# Side-chain swaps in a minibinder against a gammaproteobacterial phosphoesterase

Target phosphoesterase: MLFVCSDIHGDYQALTLTLAAFKRSGASHLISLGDVLNHGPRNPVPAHYAPLKVAEDLNNIADKIIAVRGNCDSEVDQALCHFPLLAEYNQMLLGTRKIFLCHGHNYGPNQLPPLSPGDILVSGHSHIPQAQQQDGHFVLNPGSVSMPRQDWQASYALITEQQLQVCSLVDHQKLLSCPLDKN

Starting minibinder, 92 residues: SRDVDAARDLSRRLLQVVGDEDVRGHIRVALDIVSNQDPAAPDNQQKIYETAEAVEGMARRLEAAGDPGDAETIRMLRRLFKALVNLLRANQ

Folding the sequences together gives this model.
Amino acid sequence: MLFVCSDIHGDYQALTLTLAAFKRSGASHLISLGDVLNHGPRNPVPAHYAPLKVAEDLNNIADKIIAVRGNCDSEVDQALCHFPLLAEYNQMLLGTRKIFLCHGHNYGPNQLPPLSPGDILVSGHSHIPQAQQQDGHFVLNPGSVSMPRQDWQASYALITEQQLQVCSLVDHQKLLSCPLDKN
Amino acid sequence: SRDVDAARDLSRRLLQVVGDEDVRGHIRVALDIVSNQDPAAPDNQQKIYETAEAVEGMARRLEAAGDPGDAETIRMLRRLFKALVNLLRANQ
């Protein structure tokens, strides 16, 4: 089981809830799709903005984090984090499926990498959750833990061999799901 | 401290050559903190973080522009960046 979150933007309250959700899930690793510490110049500053506290708490689990660079992530943020966060993308296997991890500002739903049938594209950036089959592959967006858009709740995602799920950060209700019917 | 002294000196020198008003504003704030305040105070740590972001961002923009006349400015921006990051890490 993999836990997926995105777009923390230095919101320490959102981070605290995210780490609680990660522990609750029993997932082995936390995937961060970027925009971790900086609020972003075009976003409002979150009420609980504390990027240094966010970095400290993430560093306590640095060995469990797989991350990709968001458009707001910088060399300052990397210098403060004990896990790599500036990779433009990451790739991993779930059984015979490739999982392609990106923030969504370069590669993403509108700039696809090479994918085989049954592969999973995982992206953030839009702050809008998604879990569906598309053109023979799957697309997953966990939404934002701090700055949800279009009346969505703050959310995270879970990946298993059986399904993709998007869950509410607050009450953990399933908001979206998509079965992985082919290996 | 060594990082305080470096941040003070580099901030003063950079204010003579940096034209971007947003970056200048951040450097002035960092200079005041390292000269007149406690860099370890939480509110000042936040301002040092924002200055490190602005300084790193400017160094990247000048590097991308590729003007050889900016080489010394880039070097000073990178040194200020490192001093500011060290001030942040001292509190971790």
């Amino acid at each position: 089981m993999l836990f997926v979150c995105s777009d923390i933007h230095g919101d320490y309250q959102a981070l605290t809830l995210t780490l609680a959700a990660f522990k609750r899930s029993g997932a082995s690793h936390l995937i961060s799709l970027g925009d971790v510490l900086n609020h972003g110049p075009r976003n409002p500053v979150p009420a609980h903005y504390a990027p240094l506290k966010v970095a400290e708490d993430l560093n306590n689990i640095a060995d469990k984090i797989i991350a990709v660079r968001g458009n707001c992530d910088s060399e300052v943020d990397q210098a403060l984090c004990h896990f790599p966060l500036l990779a433009e993308y990451n790739q991993m296997l779930l059984g015979t499926r490739k999982i392609f991890l990106c923030h969504g500002h370069n590669y993403g739903p509108n700039q696809l990498p090479p994918l085989s049938p049954g592969d999973i594209l995982v992206s953030g950036h839009s702050h809008i959750p998604q879990a569906q089959q598309q053109d023979g592959h799957f697309v997953l967006n966990p939404g934002s833990v701090s700055m949800p858009r279009q009346d969505w709740q703050a959310s995270y995602a879970l990946i298993t061999e059986q399904q993709l799920q998007v869950c509410s950060l607050v009450d953990h209700q399933k908001l979206l799901s998509c079965p992985l019917d082919k290996n | 401290s060594r990082d305080v002294d470096a941040a003070r000196d580099l901030s003063r020198r950079l204010l003579q050559v940096v034209g971007d008003e947003d970056v200048r504003g951040h450097i002035r704030v960092a200079l005041d903190i390292v000269s007149n305040q406690d860099p370890a105070a939480p509110d000042n740590q936040q301002k040092i973080y924002e200055t490190a972001e602005a300084v790193e961002g400017m160094a990247r923009r000048l590097e991308a522009a590729g003007d050889p006349g900016d080489a010394e400015t880039i070097r000073m921006l990178r040194r200020l960046f490192k001093a500011l990051v060290n001030l942040l890490r001292a509190n971790q």

The site combined a hydrophobic patch on the target's helices (Pro51, Leu52, Val76 and Leu80) with acidic Glu75 and Asp77 and loop residues including Asn38, Tyr49 and Arg69. The binder faced it with helices 3 and 4. Both chains had a tyrosine at position 49.

All structures and binding outcomes here were computed, and none was measured. Each design made one swap in the best sequence so far, called the template.

## Helix 3 and the middle of the site

After the swap of Tyr49 to Lys, the binder was predicted to hold the target far more loosely than the starting template did. The binder's tyrosine had rested against target Pro51, Val76 and Leu80 and hydrogen-bonded to Asp77. With lysine, no reliable binding position emerged, perhaps because a flexible, charged chain could not replace the ring.

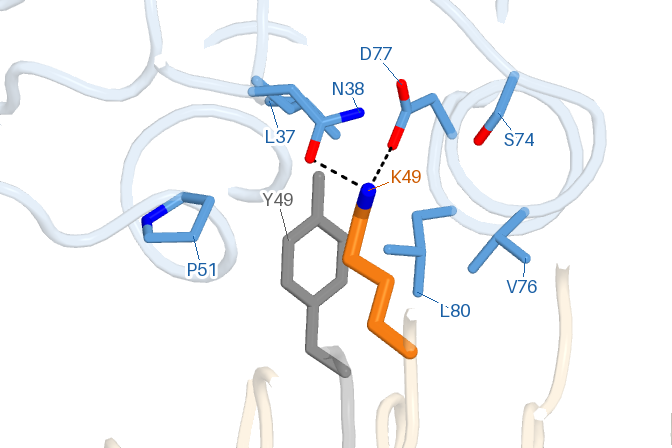
Binder Tyr49 to Lys near target Pro51, Val76 and Asp77, with the old side chain gray, the new one orange and target residues blue. The close-ups each come from a single predicted structure, whose polar contacts are dashed; the text goes by what most predictions agree on, which may be fewer bonds.

For the binder carrying Glu56 to Asn, predicted association was favored over the template. Glu56 had pressed its negative charge against target Glu75, whereas neutral asparagine hydrogen-bonded to it, probably relieving repulsion. Binder Arg60 also gained a salt bridge to Glu75, and binder Tyr49 reached target Leu52. This design became the template.

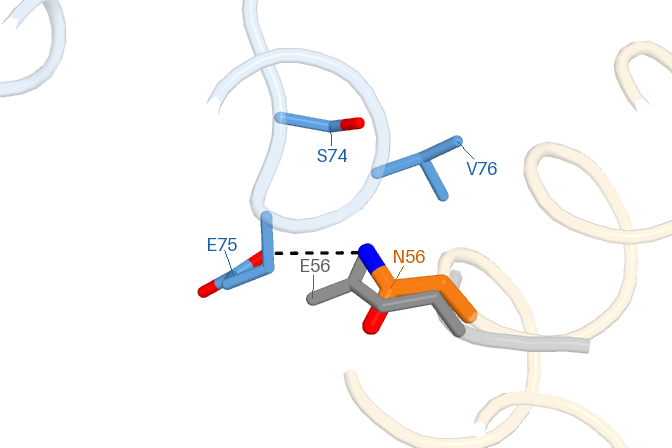
Binder Glu56 to Asn beside target Ser74, Glu75 and Val76.

The Tyr49 to Ile variant was modelled as binding far more weakly. The binder could no longer be placed with confidence, suggesting that a short, branched hydrophobic group could not match the ring's reach across the patch or its hydrogen bond to target Asp77.

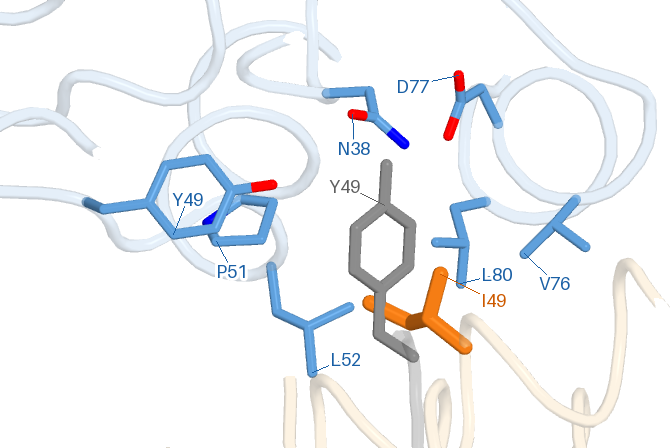
Binder Tyr49 to Ile among target Pro51, Leu52, Asp77 and Leu80.

With Glu53 changed to Val, the computed hold was tighter than the template's. Glutamate had hydrogen-bonded to target Ser74 but lay near the like-charged Asp77. Valine kept only the packing against target Val76, so shedding the charge seemed to outweigh losing the bond. Binder Gln46 also gained contact with target Tyr49, and the swap was carried forward.

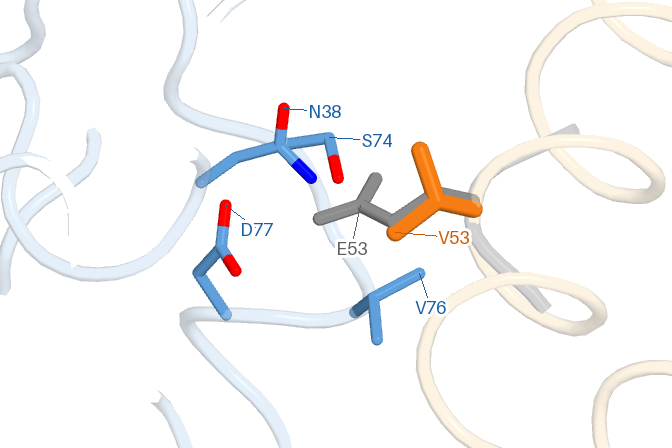
Binder Glu53 to Val near target Ser74, Val76 and Asp77.

## Around the hydrophobic patch

Swapping Leu88 to Phe left predicted association disfavored relative to the template. Both side chains met target Leu52 and Leu80 from helix 4, and binder Val85 gained contact with target Ala79. The contacts did not explain the decline, though a rigid ring may have fitted less well.

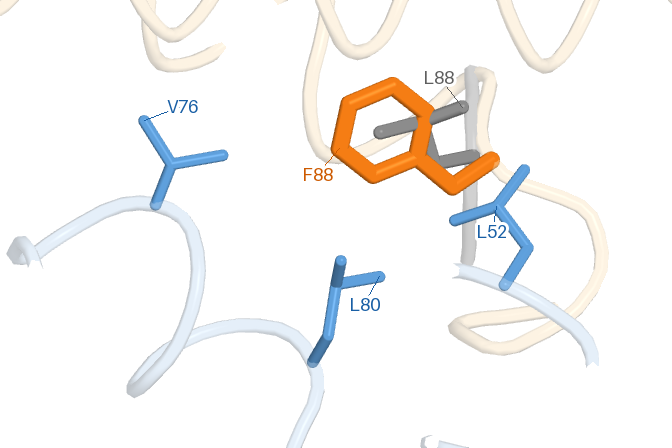
Binder Leu88 to Phe with target Leu52, Val76 and Leu80.

All told, the Gln46 to His variant was expected to bind more weakly. Glutamine, on helix 3, had touched target Tyr49 and Pro51, while histidine kept only the tyrosine. That loss may have mattered, as may a new approach of binder Arg60 to the similarly positive target Arg69.

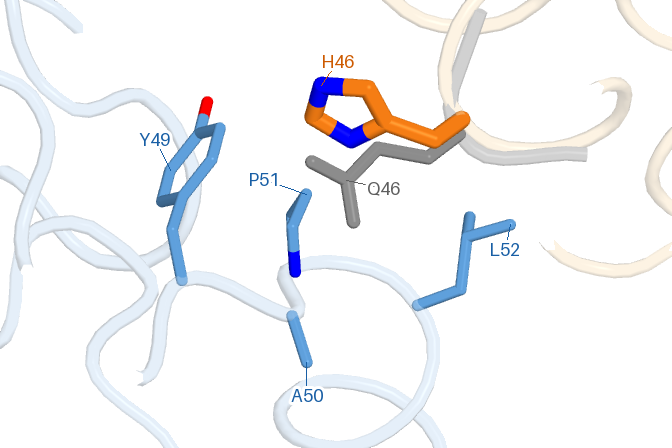
Binder Gln46 to His beside target Tyr49 and Pro51.

After Ala52 to Tyr, the modelled grip was far looser than the template's. The small methyl group on helix 3 had sat against target Val76. Tyrosine yielded no dependable arrangement of the complex, probably for lack of room.

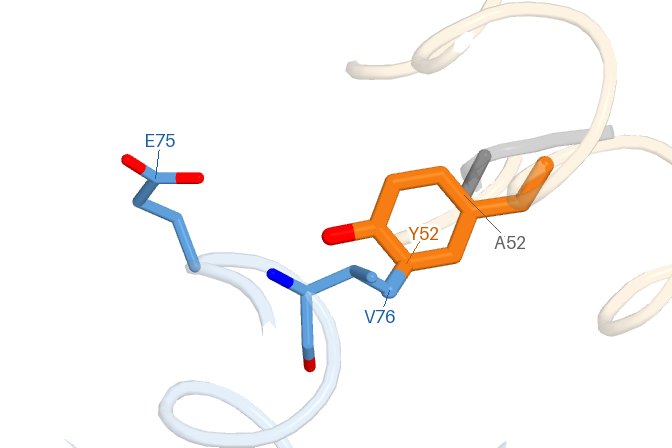
Binder Ala52 to Tyr next to target Glu75 and Val76.

For the binder carrying Leu88 to His, computed association was heavily disfavored. Leucine had nestled against target Leu52 and Leu80, but the variant's placement was uncertain. A polar ring was presumably a poor partner for those aliphatic side chains.

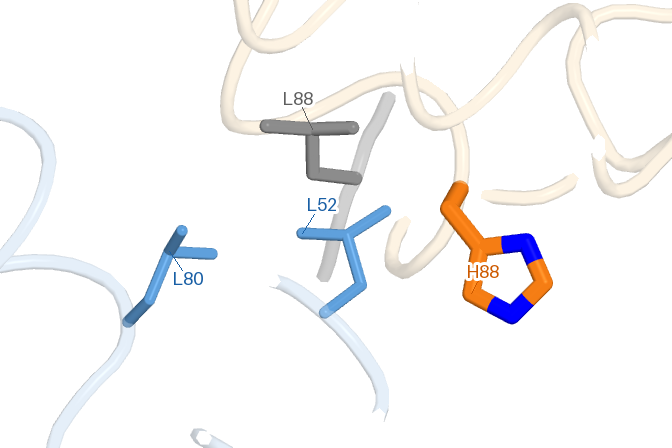
Binder Leu88 to His, laid onto the template's pose, with target Leu52 and Leu80.

## The polar contacts of helix 3

The Glu50 to Asp variant was predicted to bind more weakly. Glutamate had hydrogen-bonded to target Tyr49, which aspartate only grazed, apparently being too short. The binder's own Tyr49 also lost a hydrogen bond to target Asn38, and binder Arg60 came near target Arg69.

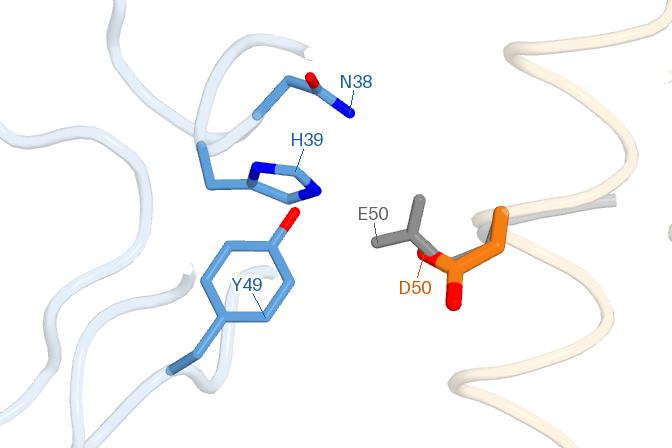
Binder Glu50 to Asp near target Asn38, His39 and Tyr49.

Changing Asn56 to Lys loosened the predicted hold relative to the template. Lysine replaced the hydrogen bond to target Glu75 with packing and a salt bridge, which looked attractive and did not explain the result. Binder Arg60 again approached target Arg69, so nearby positive charges may have offset the attraction.

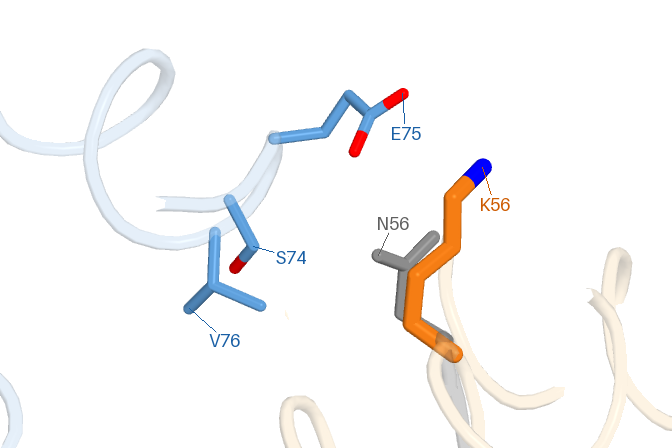
Binder Asn56 to Lys beside target Ser74, Glu75 and Val76.

With Tyr49 swapped to Trp, modelled association was strongly disfavored. In the template, this binder tyrosine spanned the hydrophobic patch and hydrogen-bonded to target Asp77 and to Asn38, including its backbone. Tryptophan gave no trustworthy placement, and its larger ring probably could not reproduce that geometry.

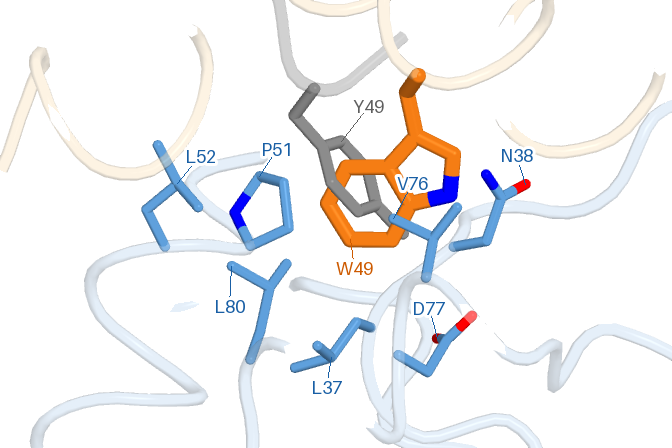
Binder Tyr49 to Trp among target Asn38, Pro51, Val76 and Asp77.

## Helices 3 and 4 across the site

Overall, the Phe81 to Glu variant was computed to bind far more strongly, and it became the template. Phenylalanine, on helix 4, had leaned on target Glu75 and Val76, while glutamate touched only Val76. Binder Asn56 and Val85 both gained contact with Val76, so removing the ring may have let the helices settle. The contacts did not fully explain so large a gain, since the swap added an acid near an acidic surface and brought binder Arg60 close to target Arg69.

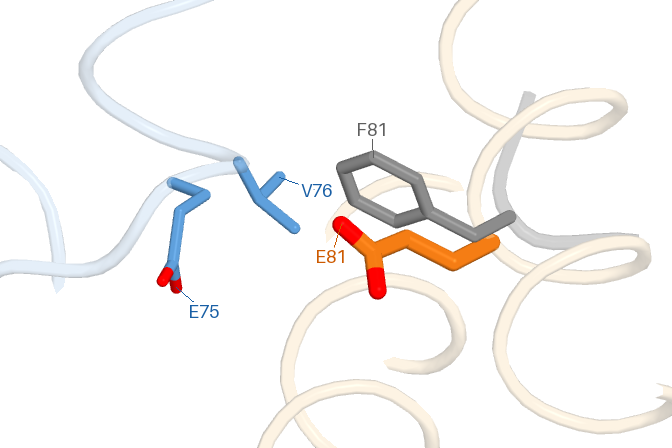
Binder Phe81 to Glu next to target Glu75 and Val76.

After Glu50 to Asp was repeated on this template, the expected hold was again looser. Both hydrogen bonding and packing with target Tyr49 dwindled to a faint touch, which again pointed to side-chain length.

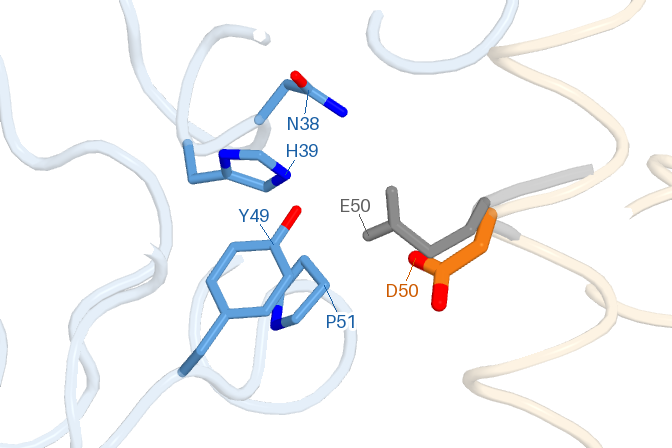
Binder Glu50 to Asp with target Asn38, Tyr49 and Pro51.

For Leu88 to Phe, also revisited, predicted association remained disfavored. Leucine here touched only target Leu80, and phenylalanine added Leu52 and Val76. However, binder Tyr49 lost its contact with Leu52, so the extra bulk may have disturbed neighboring packing.

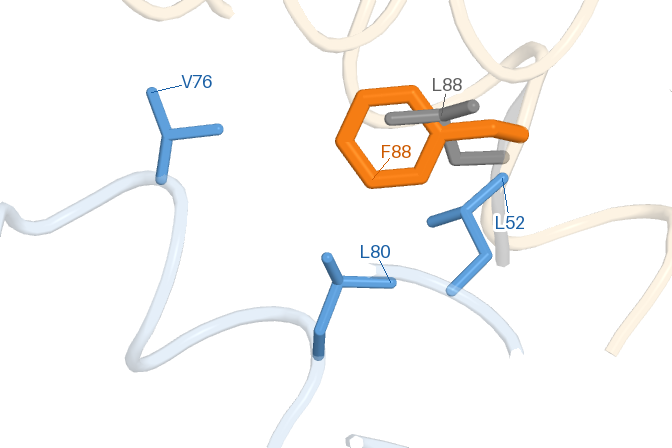
Binder Leu88 to Phe among target Leu52, Val76 and Leu80.

The Tyr49 to Phe variant was modelled as binding far more weakly. The ring still covered the hydrophobic patch and also reached target Leu37, but without the hydroxyl the hydrogen bonds to target Asn38 and Asp77 disappeared. Together with the other swaps here, this implied a need for a precisely positioned hydroxyl.

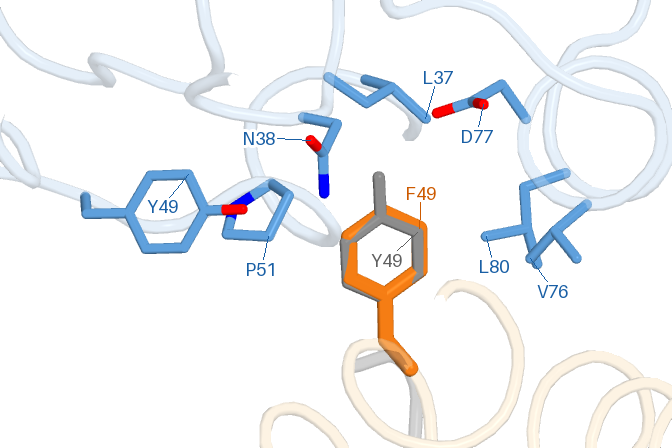
Binder Tyr49 to Phe near target Leu37, Asn38, Val76 and Asp77.

## The flanks of the helix 3 contact

After Arg60 to Asp, the binder was predicted to hold on about as tightly as the template, which was retained. Aspartate made no lasting target contact. Relief from repulsion by target Arg69 may have balanced the loss of both the salt bridge and binder Asn56's hydrogen bond to target Glu75.

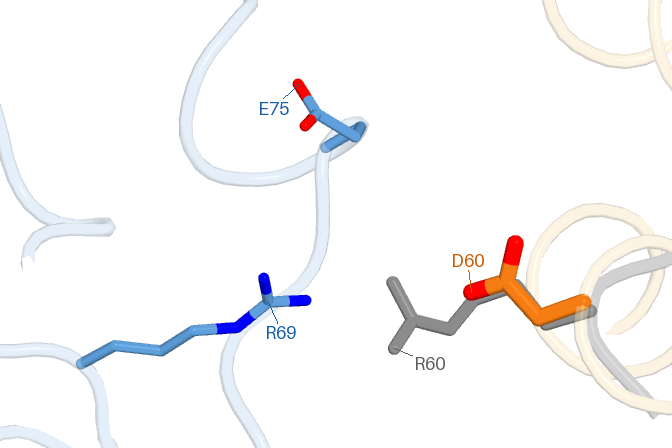
Binder Arg60 to Asp with target Arg69 and Glu75.

For the binder carrying Gln46 to Val, computed association was on par with the template, and the swap was not kept. Unlike histidine, valine preserved contact with target Pro51, and it also touched target Tyr49. Binder Gln45 reached target Leu52, while binder Tyr49 traded packing against Leu52 for target Asn38, changes that apparently evened out.

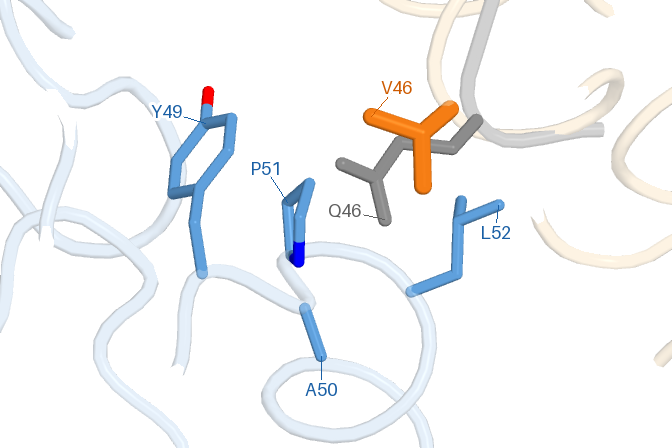
Binder Gln46 to Val beside target Tyr49, Pro51 and Leu52.

All told, the Asn56 to Met variant was expected to bind no differently, and the template stood. Methionine exchanged the hydrogen bond to target Glu75 for packing along Ser74, Glu75 and Val76. Since glutamate and lysine had both ranked below asparagine, neutrality seemed more important than that particular bond.

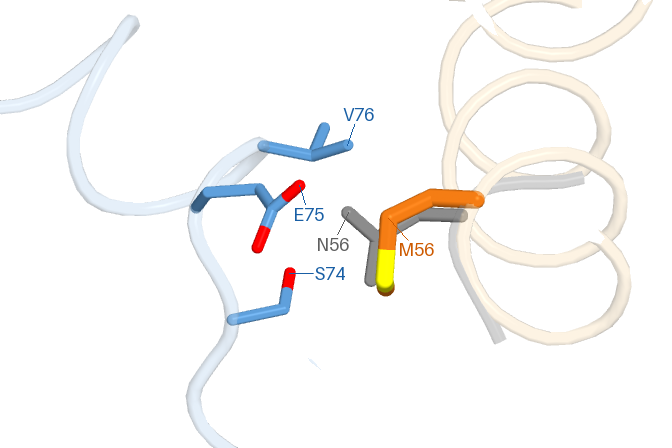
Binder Asn56 to Met along target Ser74, Glu75 and Val76.

## The whole interface

The best design carried Glu53 to Val, Glu56 to Asn and Phe81 to Glu. It had a confidently modelled interface and was predicted to bind far more strongly than the start.

Its sequence was: SRDVDAARDLSRRLLQVVGDEDVRGHIRVALDIVSNQDPAAPDNQQKIYETAVAVNGMARRLEAAGDPGDAETIRMLRRLEKALVNLLRANQ

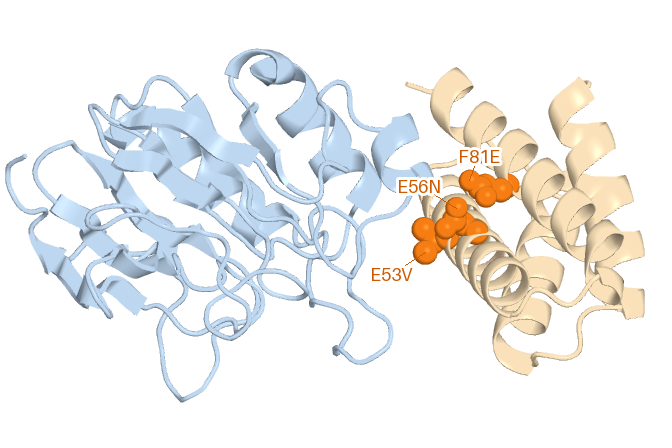
The final complex, with the target pale blue, the binder pale orange and side chains that differ from the start as orange spheres.

The predictions favored a binder anchored by Tyr49, with its ring on the hydrophobic patch and its hydroxyl bonded to target Asn38 and Asp77. Lys, Ile, Trp and Phe all fell far short there. Around target Val76, they favored a small residue at binder position 52, valine over glutamate at 53, neutral Asn or Met at 56, and glutamate over phenylalanine at 81.

Farther out, they preferred binder Leu88 against target Leu80, binder Glu50 for its reach to target Tyr49, and Gln or Val at binder position 46 against target Pro51. Binder position 60 tolerated either charge. The changes to avoid in the binder were a bulky ring at 52, Phe or His at 88, His at 46, a shorter acid at 50 and a charge at 56, even one that formed a salt bridge.